Designing a minibinder for a bacterial response regulator

The target is a bacterial response regulator transcription factor, or possibly one domain of it.

Target sequence: MSEKKKILIIDDDKDYGEALRIVLESNGFAVDHVLNVDDGRKNVEQNRPDLIILDVMMDKHTDGFDFCYDLKHDEKCHKIPILMVTAVTEKTGFKFSPETDGEYLQADDYVAKPIPVAELLSRVNKLIA

Starting binder: QKSREEILREIREMLREFVEHFGEKRPDEMEELQKPIFKYFVLIFGEEYRKDIRRILREVLKEFGWKPIN

Predicted starting complex, target first:
Amino acid sequence: MSEKKKILIIDDDKDYGEALRIVLESNGFAVDHVLNVDDGRKNVEQNRPDLIILDVMMDKHTDGFDFCYDLKHDEKCHKIPILMVTAVTEKTGFKFSPETDGEYLQADDYVAKPIPVAELLSRVNKLIA
Amino acid sequence: QKSREEILREIREMLREFVEHFGEKRPDEMEELQKPIFKYFVLIFGEEYRKDIRRILREVLKEFGWKPIN
């Protein structure tokens, strides 16, 4: 039995996180979804995901940033790629460029919610490879 | 629907939360954290607020006794 790549979703929006899980599982990934960064830290320690998808705007505004900082400065875990997802409105017209913005941020890539399925899969496959 | 002033107030309130939190948790790293915090807020609020975020972050850092590097 071939071993599936593992994705951890950290997002306090239960419905949105489960929608992401369904899409990713349908595309051959093993997926866990947790609702907060404390459970995220436990999952990383116990299951060591190949990719983390992390909500930027959880109940405590510093949680997402703090989690990324801790992970990227951990000797055991700093290489696990992180895809941040944001609820930033499309009104701002923000476009994330991994080539220029990724070097300055604590995460490896950023994408706005709601994520089109094709874009989600493209970014996940790029990071998890 | 939010006015520019409402958005700037939200930026300031969140930046105060960040600076206070990391000033307590990681005081030795506050110089290194300024750029990542700045970029994170530009991501959340958008490029049109980049100059405002820079200005407000400097003000908040000084308010809490930290030296701005930008």
């Amino acid at each position: 039995m071939s071993e599936k790549k593992k994705i951890l979703i950290i997002d306090d929006d239960k419905d949105y996180g489960e929608a992401l899980r369904i899409v990713l599982e349908s595309n051959g990934f093993a997926v866990d979804h947790v609702l907060n960064v404390d459970d995220g830290r436990k999952n990383v320690e116990q299951n060591r995901p190949d990719l983390i998808i992390l909500d930027v705007m959880m109940d405590k505004h510093t949680d997402g940033f703090d989690f990324c900082y801790d992970l990227k400065h951990d000797e055991k875990c700093h290489k696990i790629p992180i895809l941040m997802v944001t609820a930033v409105t499309e009104k701002t017209g923000f476009k994330f460029s991994p080539e220029t913005d990724g070097e300055y941020l604590q995460a490896d890539d950023y994408v706005a919610k709601p994520i089109p399925v094709a874009e989600l899969l493209s970014r996940v496959n790029k990071l998890i490879a | 629907q939010k006015s520019r002033e409402e958005i700037l107030r939200e930026i300031r309130e969140m930046l105060r939360e960040f600076v206070e939190h990391f000033g307590e948790k990681r005081p030795d790293e506050m110089e290194e954290l300024q750029k990542p915090i700045f970029k994170y807020f530009v991501l959340i609020f958008g490029e049109e607020y980049r100059k405002d975020i820079r200005r407000i972050l400097r003000e908040v850092l000084k308010e809490f006794g930290w030296k701005p590097i930008n």

Every structure and binding effect described here is inferred by computation, not observed by experiment.

Problem: What happens to binding when the starting binder carries p.His21Asn and p.Phe22Leu?

Solution: Binding probably deteriorates sharply. In the binder's first helix, His21 hydrogen-bonds to target Asp66, while Phe22 rests against target Thr62, Phe65 and Asp66. The variant cannot be placed reliably on the target, so its contacts are unknown, and neither mutation can be blamed alone. The starting binder remains the running best.

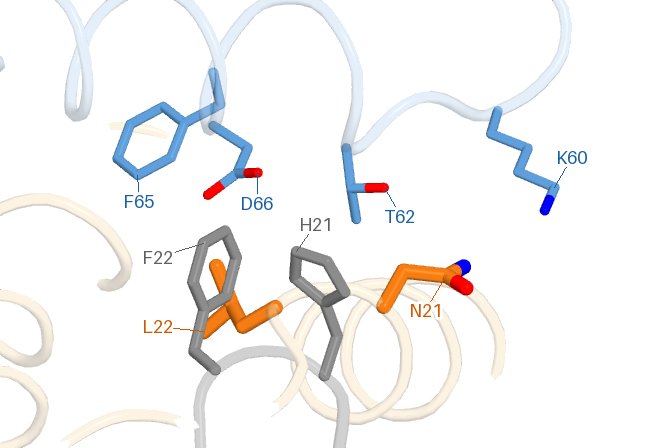
Binder mutations p.His21Asn and p.Phe22Leu, old side chains gray and new ones orange, with target Lys60, Thr62, Phe65 and Asp66 in blue. Here and below, any dashes link polar atoms that lie close in one sampled model; some don't hold up in repeat predictions, and the text doesn't count them.

Problem: Do p.His21Glu, p.Arg26Tyr and p.Lys39Gly improve complementarity at the interface?

Solution: Yes, predicted binding improves. Glu21 trades the histidine's hydrogen bond to target Asp66 for one to Thr62 and a salt bridge with Lys60, although it sits near Asp66's like charge. In the binder's loop, Tyr26 replaces salt bridges to target Asp66 and Asp70 with hydrogen bonds. In the second helix, Gly39 nearly lets go of target Tyr104, but the binder shifts, bringing its Phe38 against that ring and its Lys35 into a salt bridge with target Glu103. All three mutations carry forward.

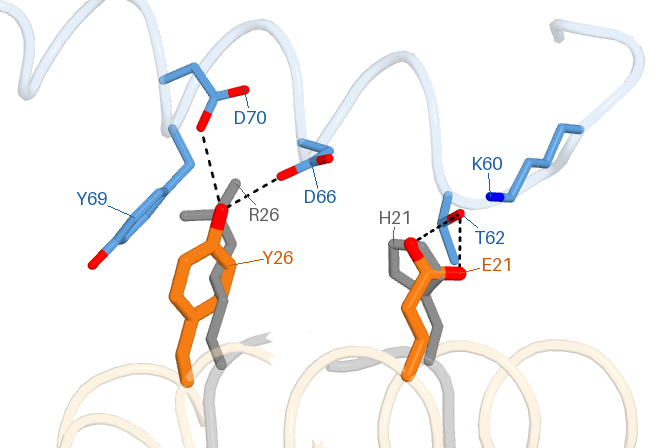
Mutations p.His21Glu and p.Arg26Tyr with target Lys60, Thr62, Asp66, Tyr69 and Asp70.

Problem: Good or bad for binding: p.Ile37Phe with p.Glu48Arg?

Solution: Good, the prediction says. Like the isoleucine, Phe37 in the second helix lies against target Phe65, which may prefer an aromatic partner. Loop residue 48, formerly without a lasting contact, now grazes target Glu90 with an opposite charge. Either could help, and both join the running best.

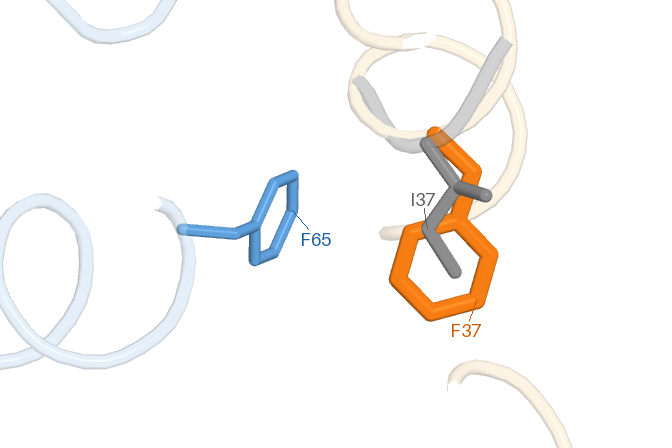
Mutation p.Ile37Phe with target Phe65.

Problem: Is this binder improved by p.Glu21Gln, p.Lys35Met and p.Phe38Lys?

Solution: It appears not; predicted binding worsens. Gln21 keeps the hydrogen bond to target Thr62 but loses the salt bridge to Lys60. Met35 cannot pair with target Glu103, and Lys38 leaves target Tyr104. Losing two charge pairs and an aromatic contact plausibly explains the decline.

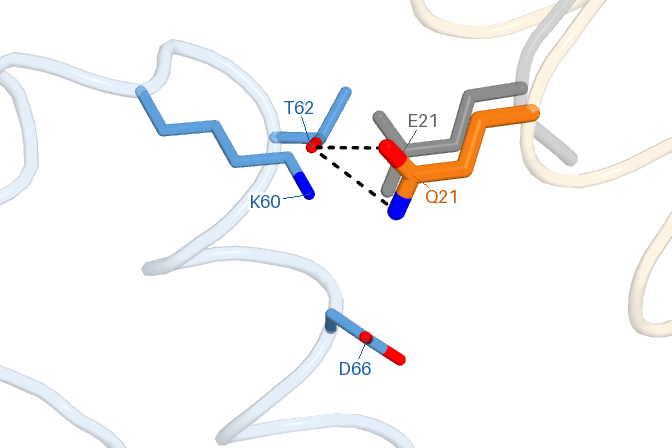
Mutation p.Glu21Gln with target Lys60, Thr62 and Asp66.

Problem: Could p.Tyr26Lys, p.Phe45His and p.Glu47Met weaken the interaction?

Solution: Yes, they are predicted to weaken it greatly. In the running best, Tyr26 engages target Tyr69 and Asp70, Phe45 brushes target Thr89 and Glu90, and Glu47 leans on target Phe94. No dependable complex emerges for the variant, leaving the cause open.

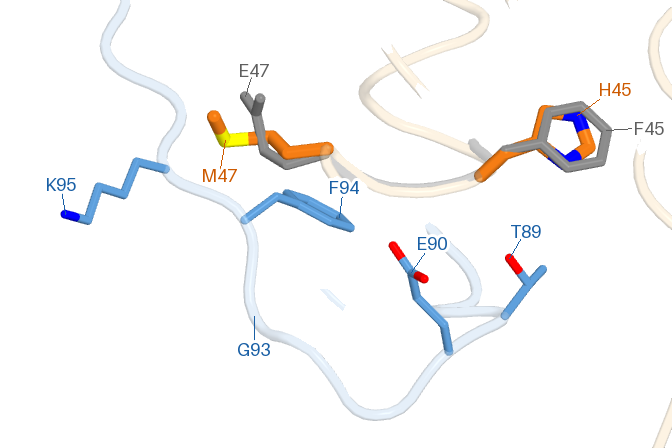
Mutations p.Glu47Met and p.Phe45His, overlaid on the earlier pose, with target Thr89, Glu90 and Phe94.

Problem: How does binding respond to p.Tyr26Arg and p.Pro36Val?

Solution: It probably deteriorates a great deal. Arg26 regains its salt bridges to target Asp66 and Asp70, and Val36, in the second helix, reaches beyond target Phe65 to Tyr104 and Gln106. Yet binder Lys35 loses target Glu103, and binder Phe38 loses target Tyr104. Those losses may outweigh the gains, so it pays to look beyond the mutated residues.

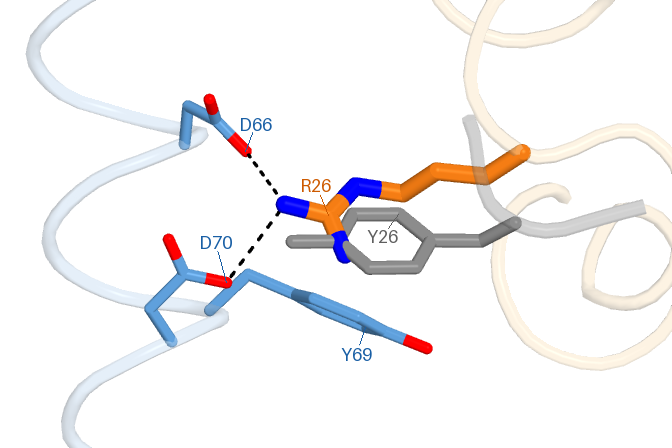
Mutation p.Tyr26Arg with target Asp66, Tyr69 and Asp70.

Problem: Do p.Phe22Ser, p.Lys25Leu and p.Phe45Tyr make the surfaces fit better?

Solution: No, modelled binding is far worse, with no trustworthy placement. Serine offers little to cover target Phe65, and leucine cannot reproduce the salt bridge from first-helix Lys25 to target Asp66. Both are plausible costs, though the change at the lightly engaged Phe45 may also count.

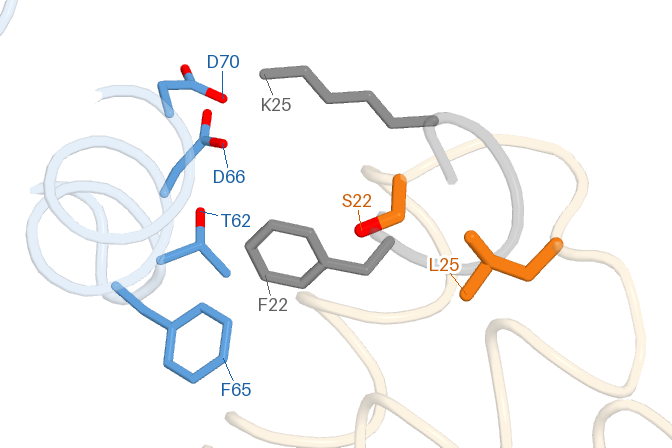
Mutations p.Phe22Ser and p.Lys25Leu, overlaid on the earlier pose, with target Thr62, Phe65, Asp66 and Asp70.

Problem: Are p.Phe22Trp and p.Lys25Arg good or bad for binding?

Solution: Very bad, by prediction, although both preserve chemical class. Trp22 leaves target Thr62, reaches Tyr69 and hydrogen-bonds to Asp66. Arg25 only skims that aspartate, losing the lysine's salt bridge, and binder Tyr26 loses its hydrogen bond to target Asp70. The bulkier pair may disturb the polar contacts around these acids.

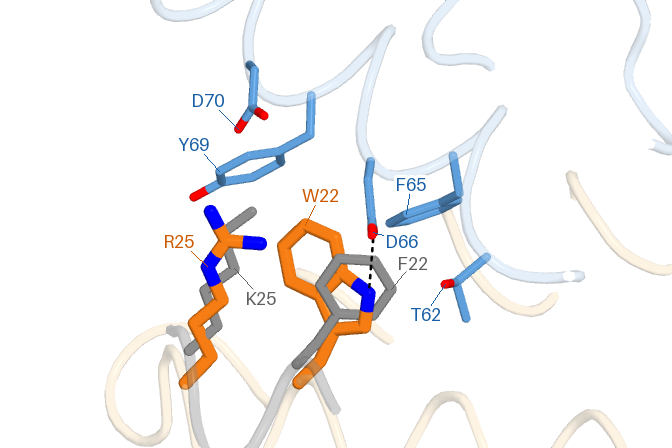
Mutations p.Phe22Trp and p.Lys25Arg with target Thr62, Phe65, Asp66, Tyr69 and Asp70.

Problem: Does the binder benefit from p.Phe22Asn, p.Leu33Val and p.Lys35Leu?

Solution: Apparently not; computed binding falls steeply, and the bound arrangement is uncertain. Binder Phe22 and Leu33 both cover target Phe65 in the running best, while Lys35 pairs with target Glu103. The replacements presumably thin that hydrophobic cover as well as removing the charge.

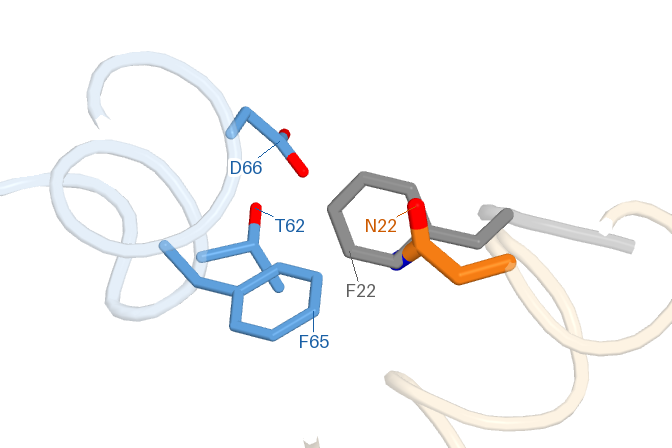
Mutation p.Phe22Asn with target Thr62, Phe65 and Asp66.

Problem: Could p.Glu21Arg and p.Tyr26Glu loosen the interaction?

Solution: Yes, it is expected to weaken. Arg21 gains a salt bridge to target Asp66 but abandons Lys60 and Thr62. Glu26 keeps target Tyr69 while losing the hydrogen bond to Asp70, an unsuitable partner for another acid. Binder Glu17 and Phe18 also lose contacts with target His61, suggesting a less secure first helix.

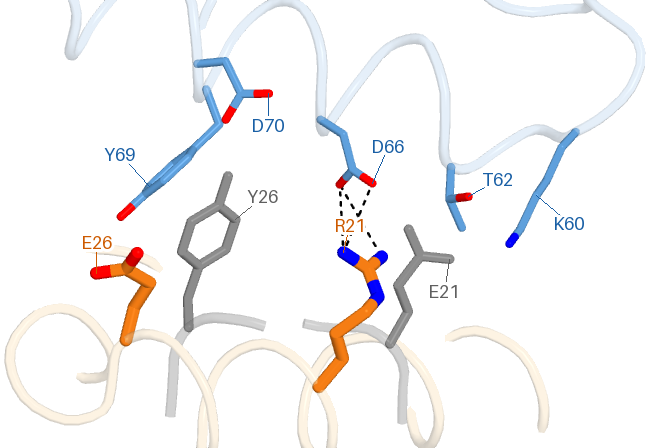
Mutations p.Glu21Arg and p.Tyr26Glu with target Lys60, Thr62, Asp66, Tyr69 and Asp70.

Problem: What happens when the binder carries p.Gln1Pro and p.Tyr40Trp?

Solution: Binding probably stays about level. Position 1 has no stable target contact either way. In the second helix, Trp40 retains the tyrosine's packing against target Val56, Phe65 and Met84 and adds Gly64 and Cys68, but gives up hydrogen bonds to the target backbone. The changes may cancel, and the running best stands.

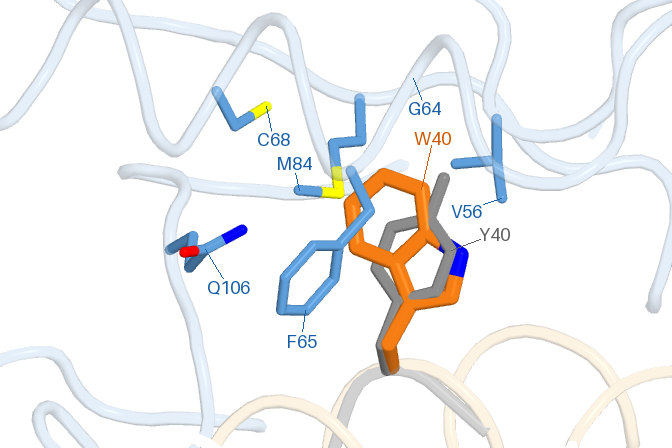
Mutation p.Tyr40Trp with target Val56, Gly64, Phe65, Cys68 and Met84.

Problem: Is complementarity improved by p.Gln1Asn, p.Pro36Ala and p.Arg48Glu?

Solution: No, predicted binding worsens markedly. Asn1 stays off the target, Ala36 still meets target Phe65, and Glu48 forfeits only a faint touch on target Glu90. These local changes explain little. The cost may lie elsewhere, as binder Lys35 and Phe38 again lose target Glu103 and Tyr104, respectively.

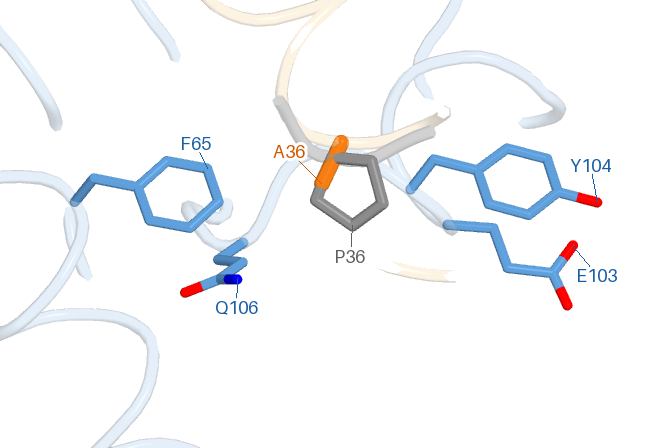
Mutation p.Pro36Ala with target Phe65, Glu103, Tyr104 and Gln106.

Problem: Good or bad for binding: p.Phe22Gln with p.Tyr26Asn?

Solution: Bad, by a wide predicted margin. Two binder rings that cover target Phe65 and Tyr69 become polar amides, and asparagine may be too short to reach target Asp70. This remains an inference, since the variant has no credible bound structure.

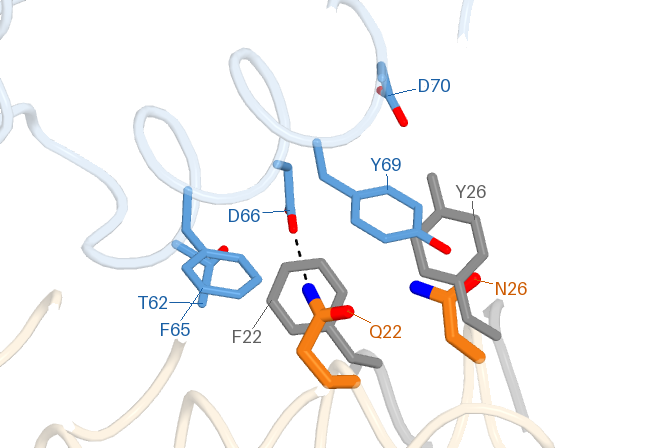
Mutations p.Phe22Gln and p.Tyr26Asn with target Thr62, Phe65, Asp66, Tyr69 and Asp70.

Problem: Is the binder improved by p.Glu21Ile and p.Leu33Pro?

Solution: It appears not; computed binding is much poorer, and no clear docking emerges. Isoleucine cannot make the glutamate's polar bonds to target Lys60 and Thr62. Proline removes a leucine lying against target Phe65 and Tyr69, and may also distort the binder's second helix.

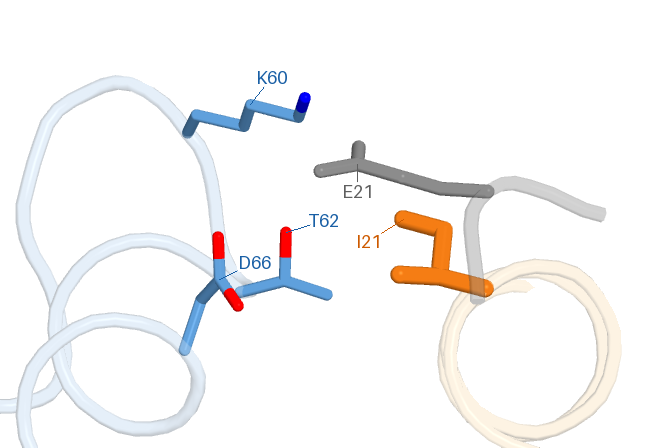
Mutation p.Glu21Ile with target Lys60, Thr62 and Asp66.

Problem: Might p.Phe18Asp, p.Leu33Trp and p.Tyr40Val weaken the interaction?

Solution: Yes, the predicted loss is severe. All three original residues touch target Phe65, with first-helix Phe18 also meeting target His61 and Thr62. Charge at 18, bulk at 33 or a gap at 40 could each spoil this cluster, but the variant's position is too uncertain to tell.

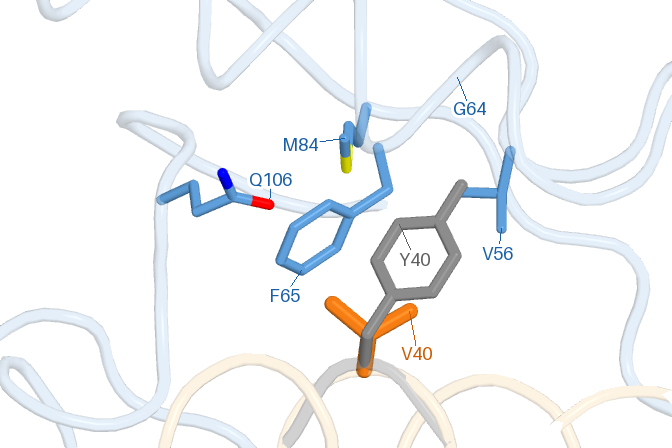
Mutation p.Tyr40Val, overlaid on the earlier pose, with target Val56, Phe65 and Met84.

Problem: What becomes of binding with p.Phe22Leu and p.Pro36Leu?

Solution: It probably improves. Where proline touches only target Phe65, Leu36 also reaches Tyr69, Tyr104, Leu105 and Gln106, and leucine generally suits a helix better. Leu22 releases target Thr62 but keeps Phe65 and Asp66, and binder Glu21 no longer sits close to that aspartate. Fuller packing at 36 is an attractive explanation, though neither mutation is tested alone. Both enter the running best, so leucine at 22 is acceptable here despite its poor showing beside Asn21.

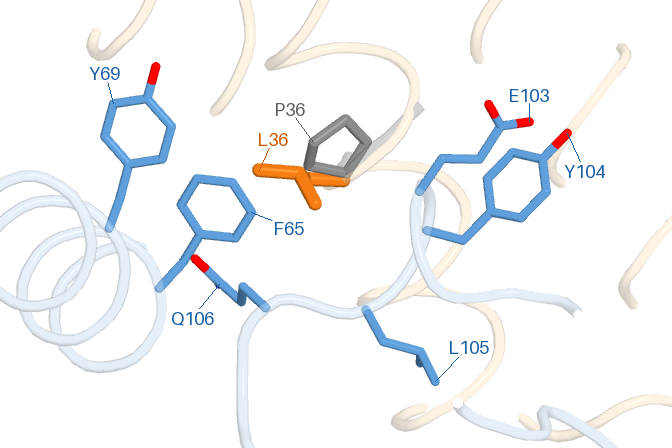
Mutation p.Pro36Leu with target Phe65, Tyr69, Tyr104, Leu105 and Gln106.

Problem: Do p.Lys25Ile and p.Leu36Tyr improve the fit to the target?

Solution: No, modelled binding drops heavily, and the complex is poorly defined. Lys25 now bridges to both target Asp66 and Asp70, which isoleucine cannot do. Tyrosine may also be too large for the space that Leu36 fills among target Phe65, Tyr69 and Tyr104.

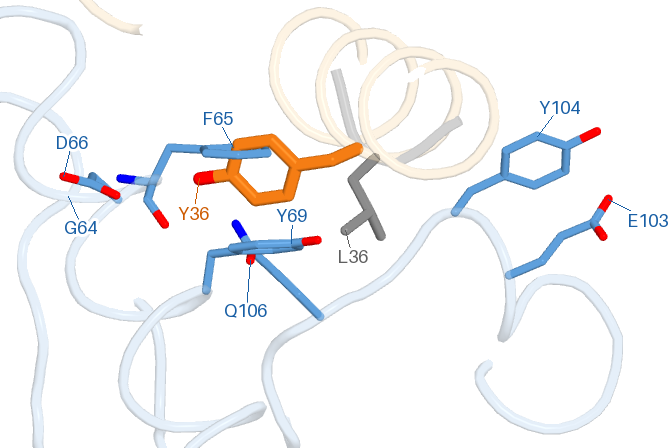
Mutation p.Leu36Tyr, overlaid on the earlier pose, with target Phe65, Tyr69, Tyr104 and Gln106.

Problem: Are p.Glu21Gln and p.Lys25Asn good or bad for binding?

Solution: Very bad, according to the prediction, which finds no convincing placement. Neutral amides replace the charges that pair binder Glu21 with target Lys60 and binder Lys25 with target Asp66 and Asp70. Polarity alone seems insufficient for this pair of positions.

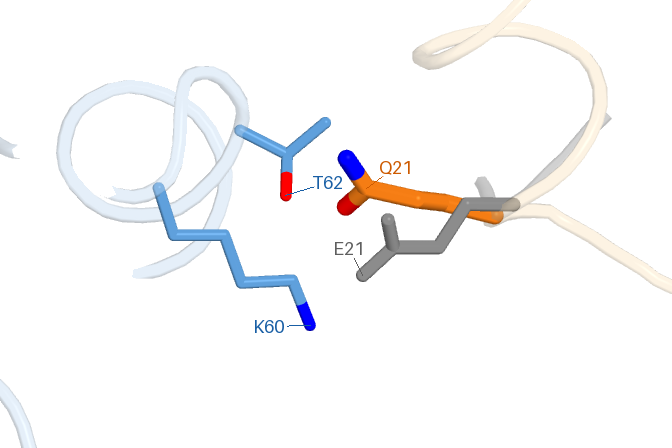
Mutation p.Glu21Gln, overlaid on the earlier pose, with target Lys60 and Thr62.

Problem: Do p.Tyr26Phe and p.Arg50Thr make a better binder?

Solution: Seemingly not; predicted binding is far weaker. Phe26 still rests on target Tyr69 but, lacking the hydroxyl, loses the hydrogen bonds to Asp66 and Asp70. In the third helix, Thr50 gives up only a glancing contact with target Phe96. The hydroxyl is the likelier cause, although its effect is not isolated.

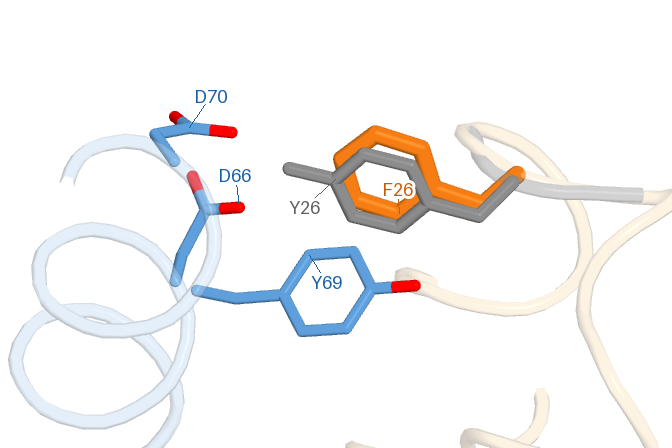
Mutation p.Tyr26Phe with target Asp66, Tyr69 and Asp70.

The best design overall carries p.His21Glu, p.Phe22Leu, p.Arg26Tyr, p.Pro36Leu, p.Ile37Phe, p.Lys39Gly and p.Glu48Arg. Its interface is modelled with confidence, and it is predicted to bind far better than the starting binder.

Final binder: QKSREEILREIREMLREFVEELGEKYPDEMEELQKLFFGYFVLIFGERYRKDIRRILREVLKEFGWKPIN

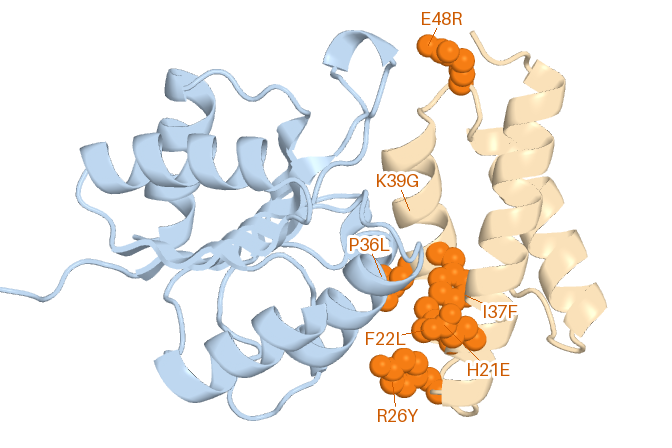
The final complex, target pale blue and binder pale orange, with side chains that differ from the start as orange spheres.

What, then, does this target want? The predictions favor hydrophobic cover around target Phe65, supplied by binder Phe18, Leu33, Leu36, Phe37 and leucine or phenylalanine at 22. Binder position 40 suits a large aromatic, tyrosine or tryptophan, that also reaches target Val56 and Met84.

Around that core, they favor matched polar partners: Glu21 for target Lys60 and Thr62, Lys25 and the Tyr26 hydroxyl for target Asp66 and Asp70, and Lys35 for target Glu103, with binder Phe38 against target Tyr104. They disfavor variants that put polar residues at 18 or 22, replace Lys25 or Tyr26, or pull the second helix's contacts away from target Glu103 and Tyr104. Tryptophan at 22 or 33, proline at 33 and tyrosine at 36 also appear only in poor variants. Because the mutations come in groups, each preference is an inference from combinations.